Researcher: An arginine stands out on this helical surface, amid glutamates and hydrophobic side chains. It belongs to our target, a DUF1090 domain-containing protein from Halomonadaceae, and the binder is a nanobody.

The target sequence is MKRQWLGYLSLAAVWSVLPLQFSHAADVLCEDKTLNLRQQLEYAQTYDNQQRIRGLQRALQSIEKNCTNERVLAEAAEKVRESEEEVSERELELEHALRDGDEDKIQKRREKLAEEVRELEEHIQELHSLQHRLNE

The starting nanobody is QVQLVESGGGLVQPGGSLRLSCAASGSSFLGLALGWYRQAPGEQRESVASMSLVNRTKYADSVKGRFTISRDNAKNTVALQMNSLKPEDTAVYYCHATNLVLPDQTDYWGQGTQVTVSS

Structure prediction before any mutation:
């Protein structure tokens, strides 16, 4: 009986070649943004919008250089903070109109405040959606 | 329509602490300006603390540094942390809300919770 010493010693080690590198394990929010931008790029290419194509290509390049999950969350949190400032300003304007008793200004300021409250709700929902996405 | 339900009142010794809580239901919480008022027997109802739609706070001079208003938009609650309580703080405390984004700007009140500061 001759041993097949080549058949199951050296070649069996080759099957353990699987790459175990997850170099982008923490960047799922960046992958989601990239997918969205590629869809927009495909649409812009369909209509041959060269200015938009160049803008989208630069945005994709910037994501590859600079995007992290932490930066995506920080940008969403900043939008919430900016929107809170807008609500605060519209609230003060409504308070002044109420004190003055100017019914046309009161209505206009109330409508502006309602708009800013809806935008704040949207930004809060986006931030929470991103946080939830990271916990999947 | 907004419904407000207070809790956390009670009897406490001078120097003690209480936390009042108010649950709001029935409309968008983010559109509510919120506050706490109190009324002692024979007195007019007075503002204790108020909070804008976005965490801008105001306090009565008599409670500054002792009381803290806060809101939790996830739970639709507003709270009043009351520290270093004095006999003068004895009152019925009312949760208050105003919907600033509706044209008929209705004031909403809870039923009140008794706070008694006594030896």
């Amino acid at each position: 009986m001759k041993r097949q010493w080549l058949g199951y010693l050296s070649l069996a080690a080759v099957w353990s070649v699987l790459p175990l590198q997850f170099s982008h394990a923490a960047d799922v929010l960046c992958e989601d943004k990239t997918l969205n931008l590629r869809q927009q790029l495909e649409y812009a290419q369909t209509y041959d919008n060269q200015q938009r194509i160049r803008g989208l290509q630069r945005a994709l390049q910037s994501i590859e250089k600079n995007c992290t999950n932490e930066r995506v969350l920080a940008e969403a949190a900043e939008k919430v903070r900016e929107s809170e400032e807008e609500v605060s300003e519209r609230e003060l304007e409504l308070e002044h109109a109420l004190r003055d008793g100017d019914e046309d200004k009161i209505q206009k300021r109330r409508e502006k405040l309602a708009e800013e409250v809806r935008e704040l709700e949207e930004h809060i929902q986006e931030l929470h959606s991103l946080q939830h996405r990271l916990n999947e | 329509q907004v419904q407000l339900v207070e809790s956390g009142g009670g009897l406490v010794q001078p120097g003690g602490s209480l936390r009042l809580s108010c649950a709001a239901s029935g409309s968008s919480f983010l559109g509510l300006a919120l506050g706490w008022y109190r009324q002692a027997p024979g007195e007019q109802r007075e503002s204790v603390a108020s909070m804008s739609l976005v965490n801008r706070t105001k306090y009565a001079d008599s409670v500054k540094g002792r009381f803290t208003i806060s809101r939790d938009n996830a739970k639709n609650t507003v709270a009043l942390q009351m520290n270093s309580l004095k006999p003068e703080d004895t009152a019925v405390y009312y949760c208050h809300a105003t919907n600033l984004v509706l044209p008929d700007q209705t004031d909403y009140w809870g039923q009140g919770t008794q706070v008694t500061v006594s030896s």

How do they meet?

Modeller: The structures and binding changes here all come from computation, with no laboratory measurement. Counting sequentially along each chain, without antibody numbering, that arginine is the target's Arg110. It hydrogen-bonds to the binder's CDR3 loop, through Gln105 and the backbone of Leu100 and Leu102, while neighbouring Val101 rests on the target's Leu113 and Ala114. The binder's CDR2 lies along the target from Glu84 to Leu92, and its CDR1 reaches the target's Glu121.

Researcher: What does S52A do in CDR2?

Modeller: The design is predicted to bind more tightly and becomes the baseline. Serine and alanine both just graze the target's Glu91. The visible change is at the binder's Arg56, which gives up a hydrogen bond to the target's Ser88 and gains a salt bridge with Glu95. Removing the hydroxyl may let the loop settle in a way that suits this charge pairing.

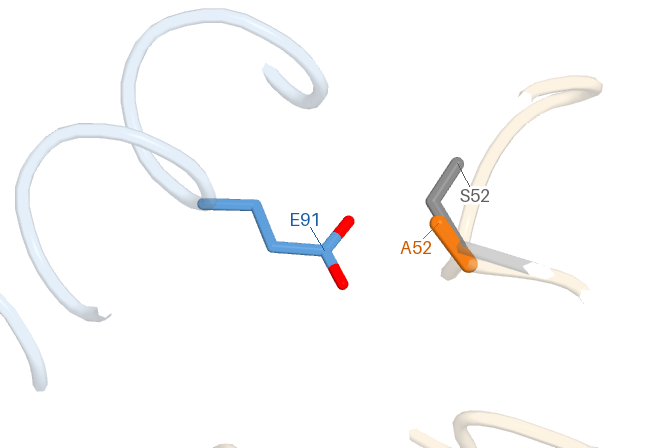
S52A is shown by the target's Glu91, with the old side chain gray, the new one orange and target residues blue. Dashes in these pictures mark polar contacts in a single prediction; some don't hold up in repeat predictions, and the text doesn't count them.

Researcher: And V54K, in the same loop?

Modeller: Predicted binding is much weaker, so we keep valine. It lies against the target's Glu84 and Val87, whereas the lysine design cannot be placed reliably on the target. A positive charge might look attractive beside a glutamate, but this spot probably needs a short, nonpolar side chain.

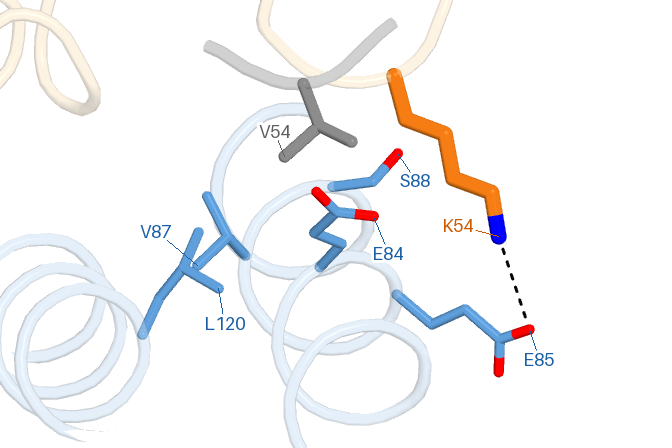
V54K is shown with the target's Glu84, Glu85, Val87, Ser88 and Leu120.

Researcher: What about R56K/L102V?

Modeller: That pair is predicted to bind more weakly and is dropped. In the baseline, the binder's Arg56 forms salt bridges with the target's Glu91 and Glu95 and leans on Leu92. Lysine keeps the charge but holds no lasting contact, perhaps because it lacks arginine's broad guanidinium group. In CDR3, Val102 retains the backbone hydrogen bond to the target's Arg110. The lost salt bridges are the likelier cause, though the mutations are not separated.

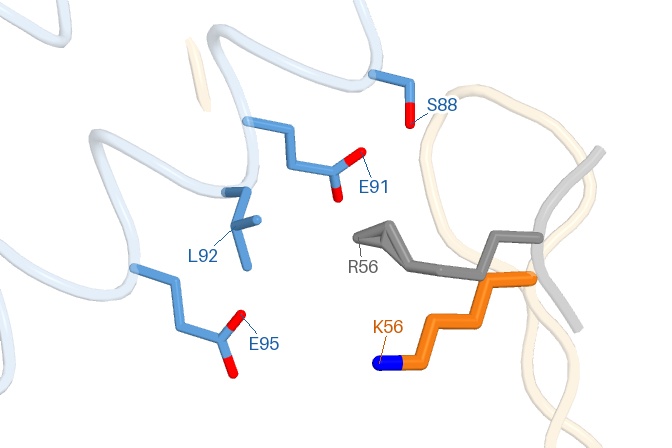
R56K is shown among the target's Ser88, Glu91, Leu92 and Glu95.

Researcher: How does L102A fare on its own?

Modeller: It is predicted to bind more tightly, and the baseline now carries Ala52 and Ala102. Both leucine and alanine hydrogen-bond to the target's Arg110 through the backbone, so the contacts don't explain the gain. They do suggest that the large side chain is dispensable.

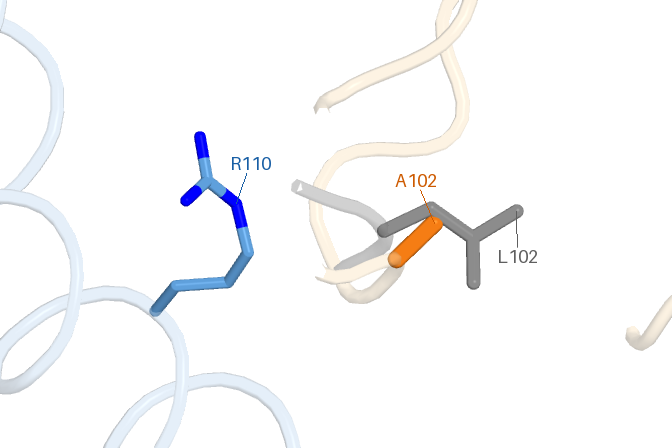
L102A is shown beside the target's Arg110.

Researcher: Next door, what happens with V101F?

Modeller: The prediction is for far weaker binding, and Val101 stays. Valine sits on the target's Leu113 and Ala114, but with phenylalanine no dependable arrangement of the complex emerges. The ring is hydrophobic too, so the likely trouble is its size where the loop runs close to the helix.

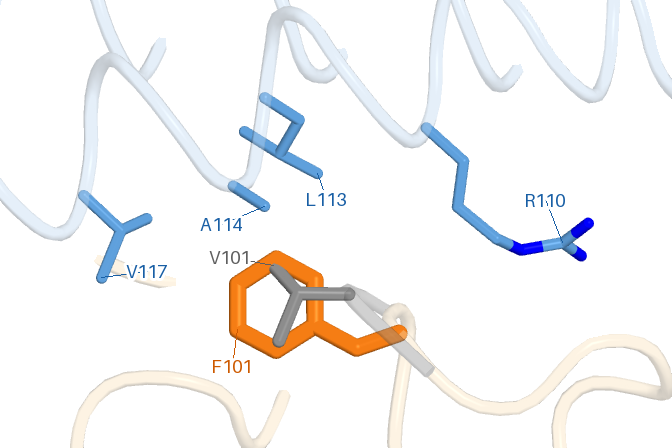
V101F is shown with the target's Arg110, Leu113, Ala114 and Val117.

Researcher: What does G31F do in CDR1?

Modeller: This design is expected to bind more weakly, and we leave it behind. Glycine only brushes the target's Val117, while phenylalanine presses against both Ala114 and Val117. Added contact evidently need not help. The ring may crowd its neighbours, or the loop may depend on glycine's backbone freedom.

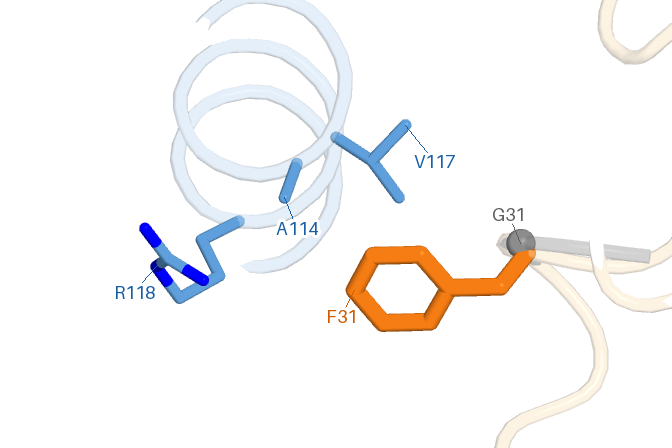
G31F is shown near the target's Ala114, Val117 and Arg118.

Researcher: And K58D/Q105L?

Modeller: Together they are predicted to bind more tightly, and both join the baseline. Position 58, in the binder's CDR2, has no persistent target contact as lysine or aspartate. In CDR3, Gln105 touches the target's Leu98 and Arg110 and hydrogen-bonds to the latter, while leucine keeps only the packing against Arg110. Leucine may suit the nonpolar stem of that arginine, but the contacts offer no clear explanation, and neither mutation can take the credit alone.

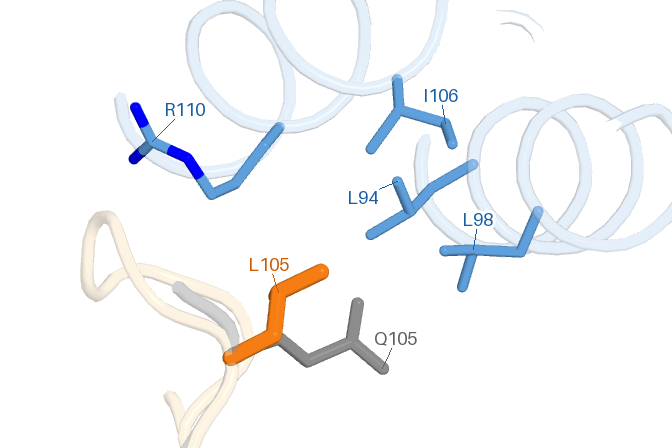
Q105L is shown with the target's Leu94, Leu98, Ile106 and Arg110.

Researcher: What about V101W?

Modeller: It is predicted to bind much more weakly, so the baseline stands. Valine here fits against the target's Leu113, Ala114 and Val117, and tryptophan leaves the binder's position uncertain. Taken with phenylalanine, this suggests that the patch has too little room for an aromatic ring.

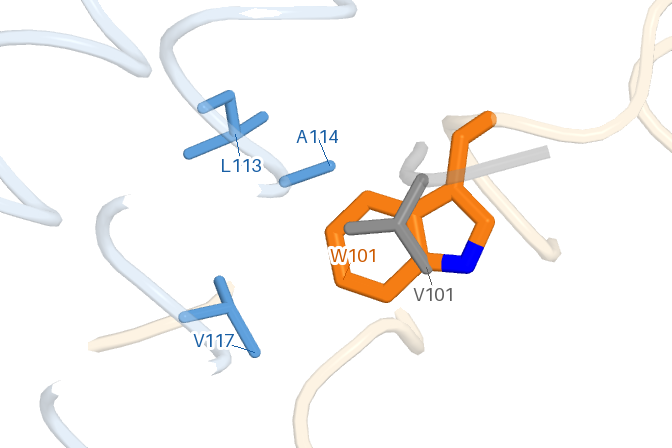
V101W is shown by the target's Leu113, Ala114 and Val117.

Researcher: How does L30Y/V101I compare?

Modeller: Modelled binding is weaker, and neither mutation is kept. The binder's Leu30, in CDR1, covers the target's Val117, Leu120 and Glu121. Tyrosine meets Glu121 and Ile124 instead, giving up two hydrophobic partners for one. The binder's Ile101 touches the same residues as valine. That points toward the tyrosine, although isoleucine's extra carbon could also carry a cost.

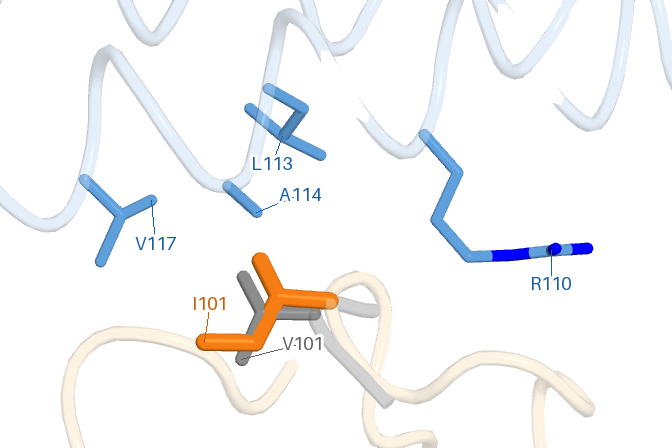
V101I is shown with the target's Arg110, Leu113, Ala114 and Val117.

Researcher: What does S28G change?

Modeller: Predicted binding stays about the same, and the baseline keeps serine. Glycine loses this CDR1 residue's hydrogen bond to the target's Glu121, while the binder's Leu30 picks up contact with the target's Ile124. Either the two changes offset each other or the hydrogen bond is worth little, as is common where water can substitute.

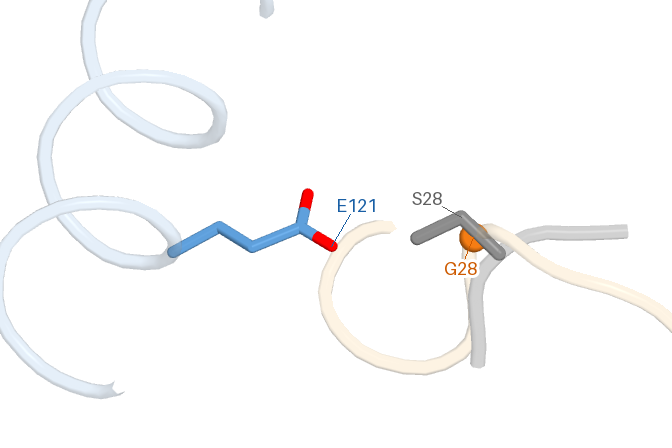
S28G is shown next to the target's Glu121.

Researcher: And N99D in CDR3?

Modeller: It makes no real difference to predicted binding and is not adopted here. Neither asparagine nor aspartate engages the target consistently, which may be why the added charge is tolerated. The binder's Leu30 again reaches the target's Ile124, with no evident benefit.

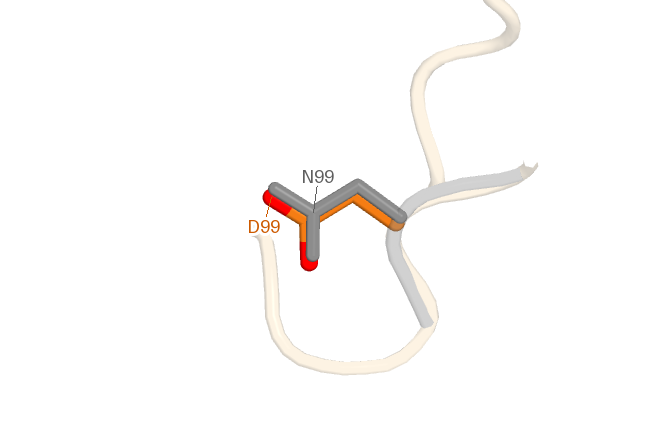
N99D is shown with no target residue near enough to draw.

Researcher: What happens with L53N in CDR2?

Modeller: The design is predicted to bind far more weakly, so Leu53 remains. Leucine nestles against the target's Val87, Glu91 and Leu113, and its backbone hydrogen-bonds to Glu91. With asparagine there is no trustworthy bound structure. The two are similar in size, so the likely problem is putting a polar amide on a largely nonpolar patch.

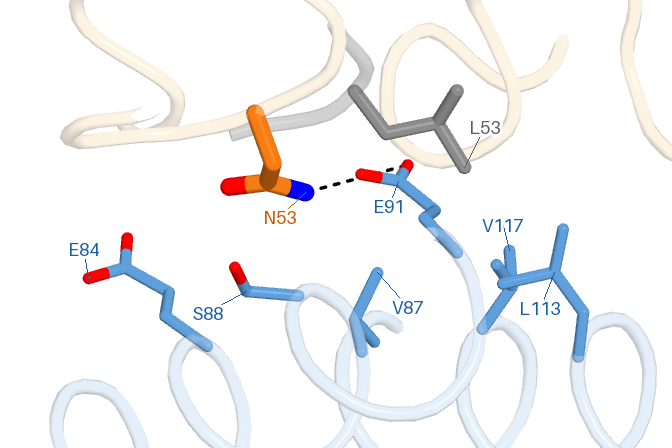
L53N is shown among the target's Glu84, Val87, Ser88, Glu91, Leu113 and Val117.

Researcher: And L30P?

Modeller: Much weaker binding is predicted, and we retain leucine. Of leucine's target partners, Val117, Leu120 and Glu121, proline keeps only Glu121. The binder's Ala102 regains a backbone hydrogen bond to the target's Arg110, apparently without compensating. Proline probably lacks the reach for the hydrophobic residues, and its ring may also distort CDR1.

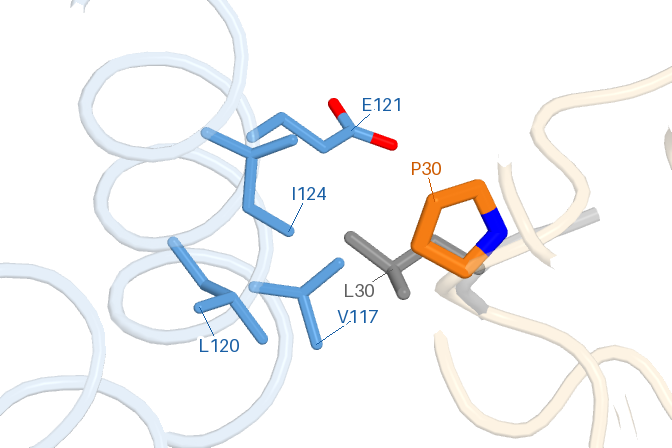
L30P is shown with the target's Val117, Leu120, Glu121 and Ile124.

Researcher: What about A52S/A102S/T106L?

Modeller: The combination is predicted to bind more weakly and is set aside. As with alanine, the binder's Ser52 only skims the target's Glu91, and Ser102 only skims Arg110. Position 106 in CDR3 makes no regular contact as threonine or leucine. The binder's Val54 and Arg56 both pick up the target's Ser88, as in the starting design. Restoring Ser52 may undo the earlier gain, but the other mutations could contribute.

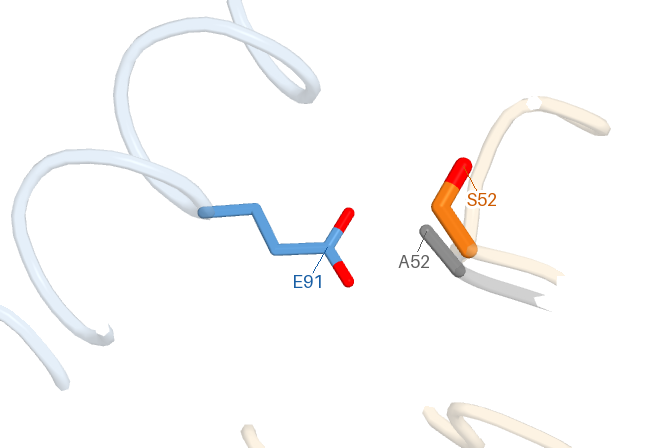
A52S is shown beside the target's Glu91.

Researcher: How does A52G/T98R/N99D do?

Modeller: This design is predicted to bind more tightly, and all three mutations enter the baseline. The binder's Gly52 still grazes the target's Glu91. In CDR3, Arg98 makes a faint contact with the target's Leu98 that threonine lacks, and Asp99 stays clear. The binder's Leu30 reaches the target's Ile124, but it also does so in designs with no gain. Since N99D alone changes little, the benefit may come from Gly52, Arg98 or the combination; the contacts don't settle it.

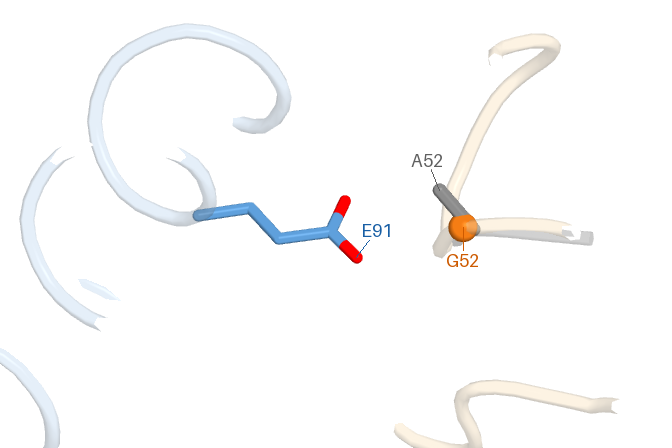
A52G is shown by the target's Glu91.

Researcher: What does N55D do in CDR2?

Modeller: Binding is predicted to be essentially unchanged, so asparagine stays. Neither side chain holds on to the target. Elsewhere, the binder's Ala102 forms a backbone hydrogen bond to the target's Arg110, and its Leu105 touches the target's Leu98, without a net gain.

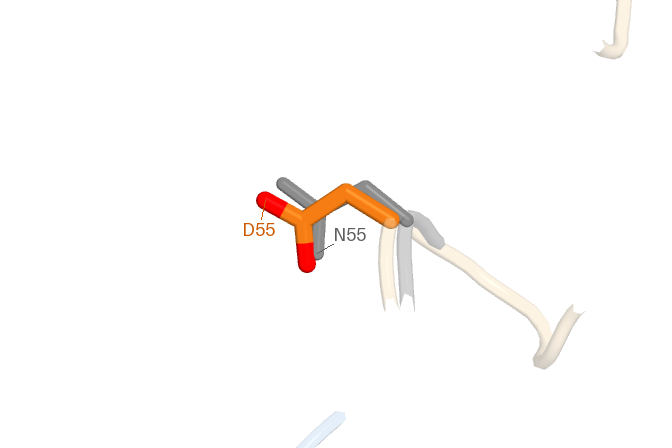
N55D is shown with no target residue close enough to appear.

Researcher: And L30N/V101I?

Modeller: The pair is predicted to bind more weakly, leaving the baseline as it is. The binder's Leu30 now lies against the target's Glu121 and Ile124. Asparagine adds a hydrogen bond to Glu121 but loses Ile124. The binder's Ile101 keeps valine's backbone hydrogen bond to the target's Arg110 and its contacts with Ala114 and Val117, and adds Leu113. Lost hydrophobic contact at position 30 is a plausible cause, but isoleucine appears in both weaker-ranked pairs and cannot be cleared.

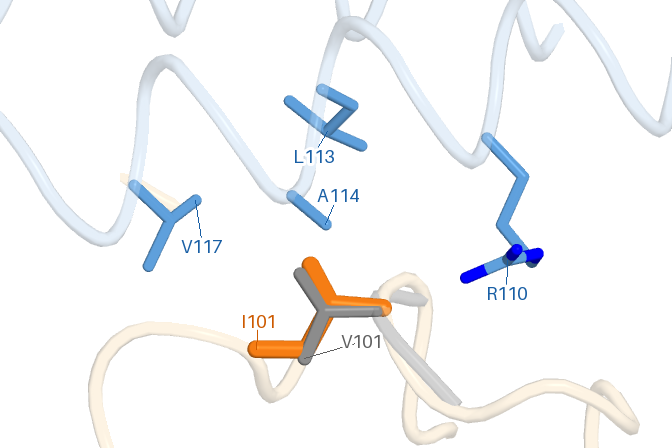
V101I is shown against the target's Arg110, Leu113, Ala114 and Val117.

Researcher: Which design comes out best overall?

Modeller: The baseline reached with A52G/T98R/N99D. Relative to the start it carries S52G/K58D/T98R/N99D/L102A/Q105L, and it is predicted to bind much more tightly, with moderate confidence in the modelled interface.

Its sequence is QVQLVESGGGLVQPGGSLRLSCAASGSSFLGLALGWYRQAPGEQRESVASMGLVNRTDYADSVKGRFTISRDNAKNTVALQMNSLKPEDTAVYYCHARDLVAPDLTDYWGQGTQVTVSS

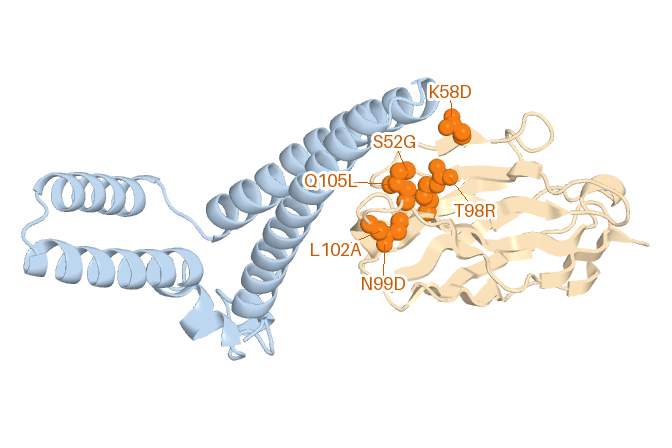
The whole final complex is shown with the target pale blue, the binder pale orange and the side chains that differ from the start as orange spheres.

Researcher: So what does this target want from a binder?

Modeller: The predictions favor aliphatic side chains fitted closely to its helices. In CDR2, the binder's Leu53 covers the target's Val87, Glu91 and Leu113, with Val54 on Glu84 and Val87. In CDR3, Leu100 meets the target's Glu91, Leu94 and Leu113, and Val101 meets Ala114 and Val117. In CDR1, Leu30 reaches the target's Glu121 and Ile124.

Of the target's charged residues, Glu95 pairs with the binder's Arg56, while Arg110 takes a backbone hydrogen bond from Val101 and has Leu105 alongside. At the binder's positions 52 and 102, the favored designs carry small side chains without a hydroxyl.

The predictions argue most strongly against aromatic rings at binder position 101, asparagine at 53, lysine at 54 and proline at 30. Phenylalanine at 31 is also disfavored, as are, less certainly because they come with other mutations, lysine at 56 and tyrosine or asparagine at 30.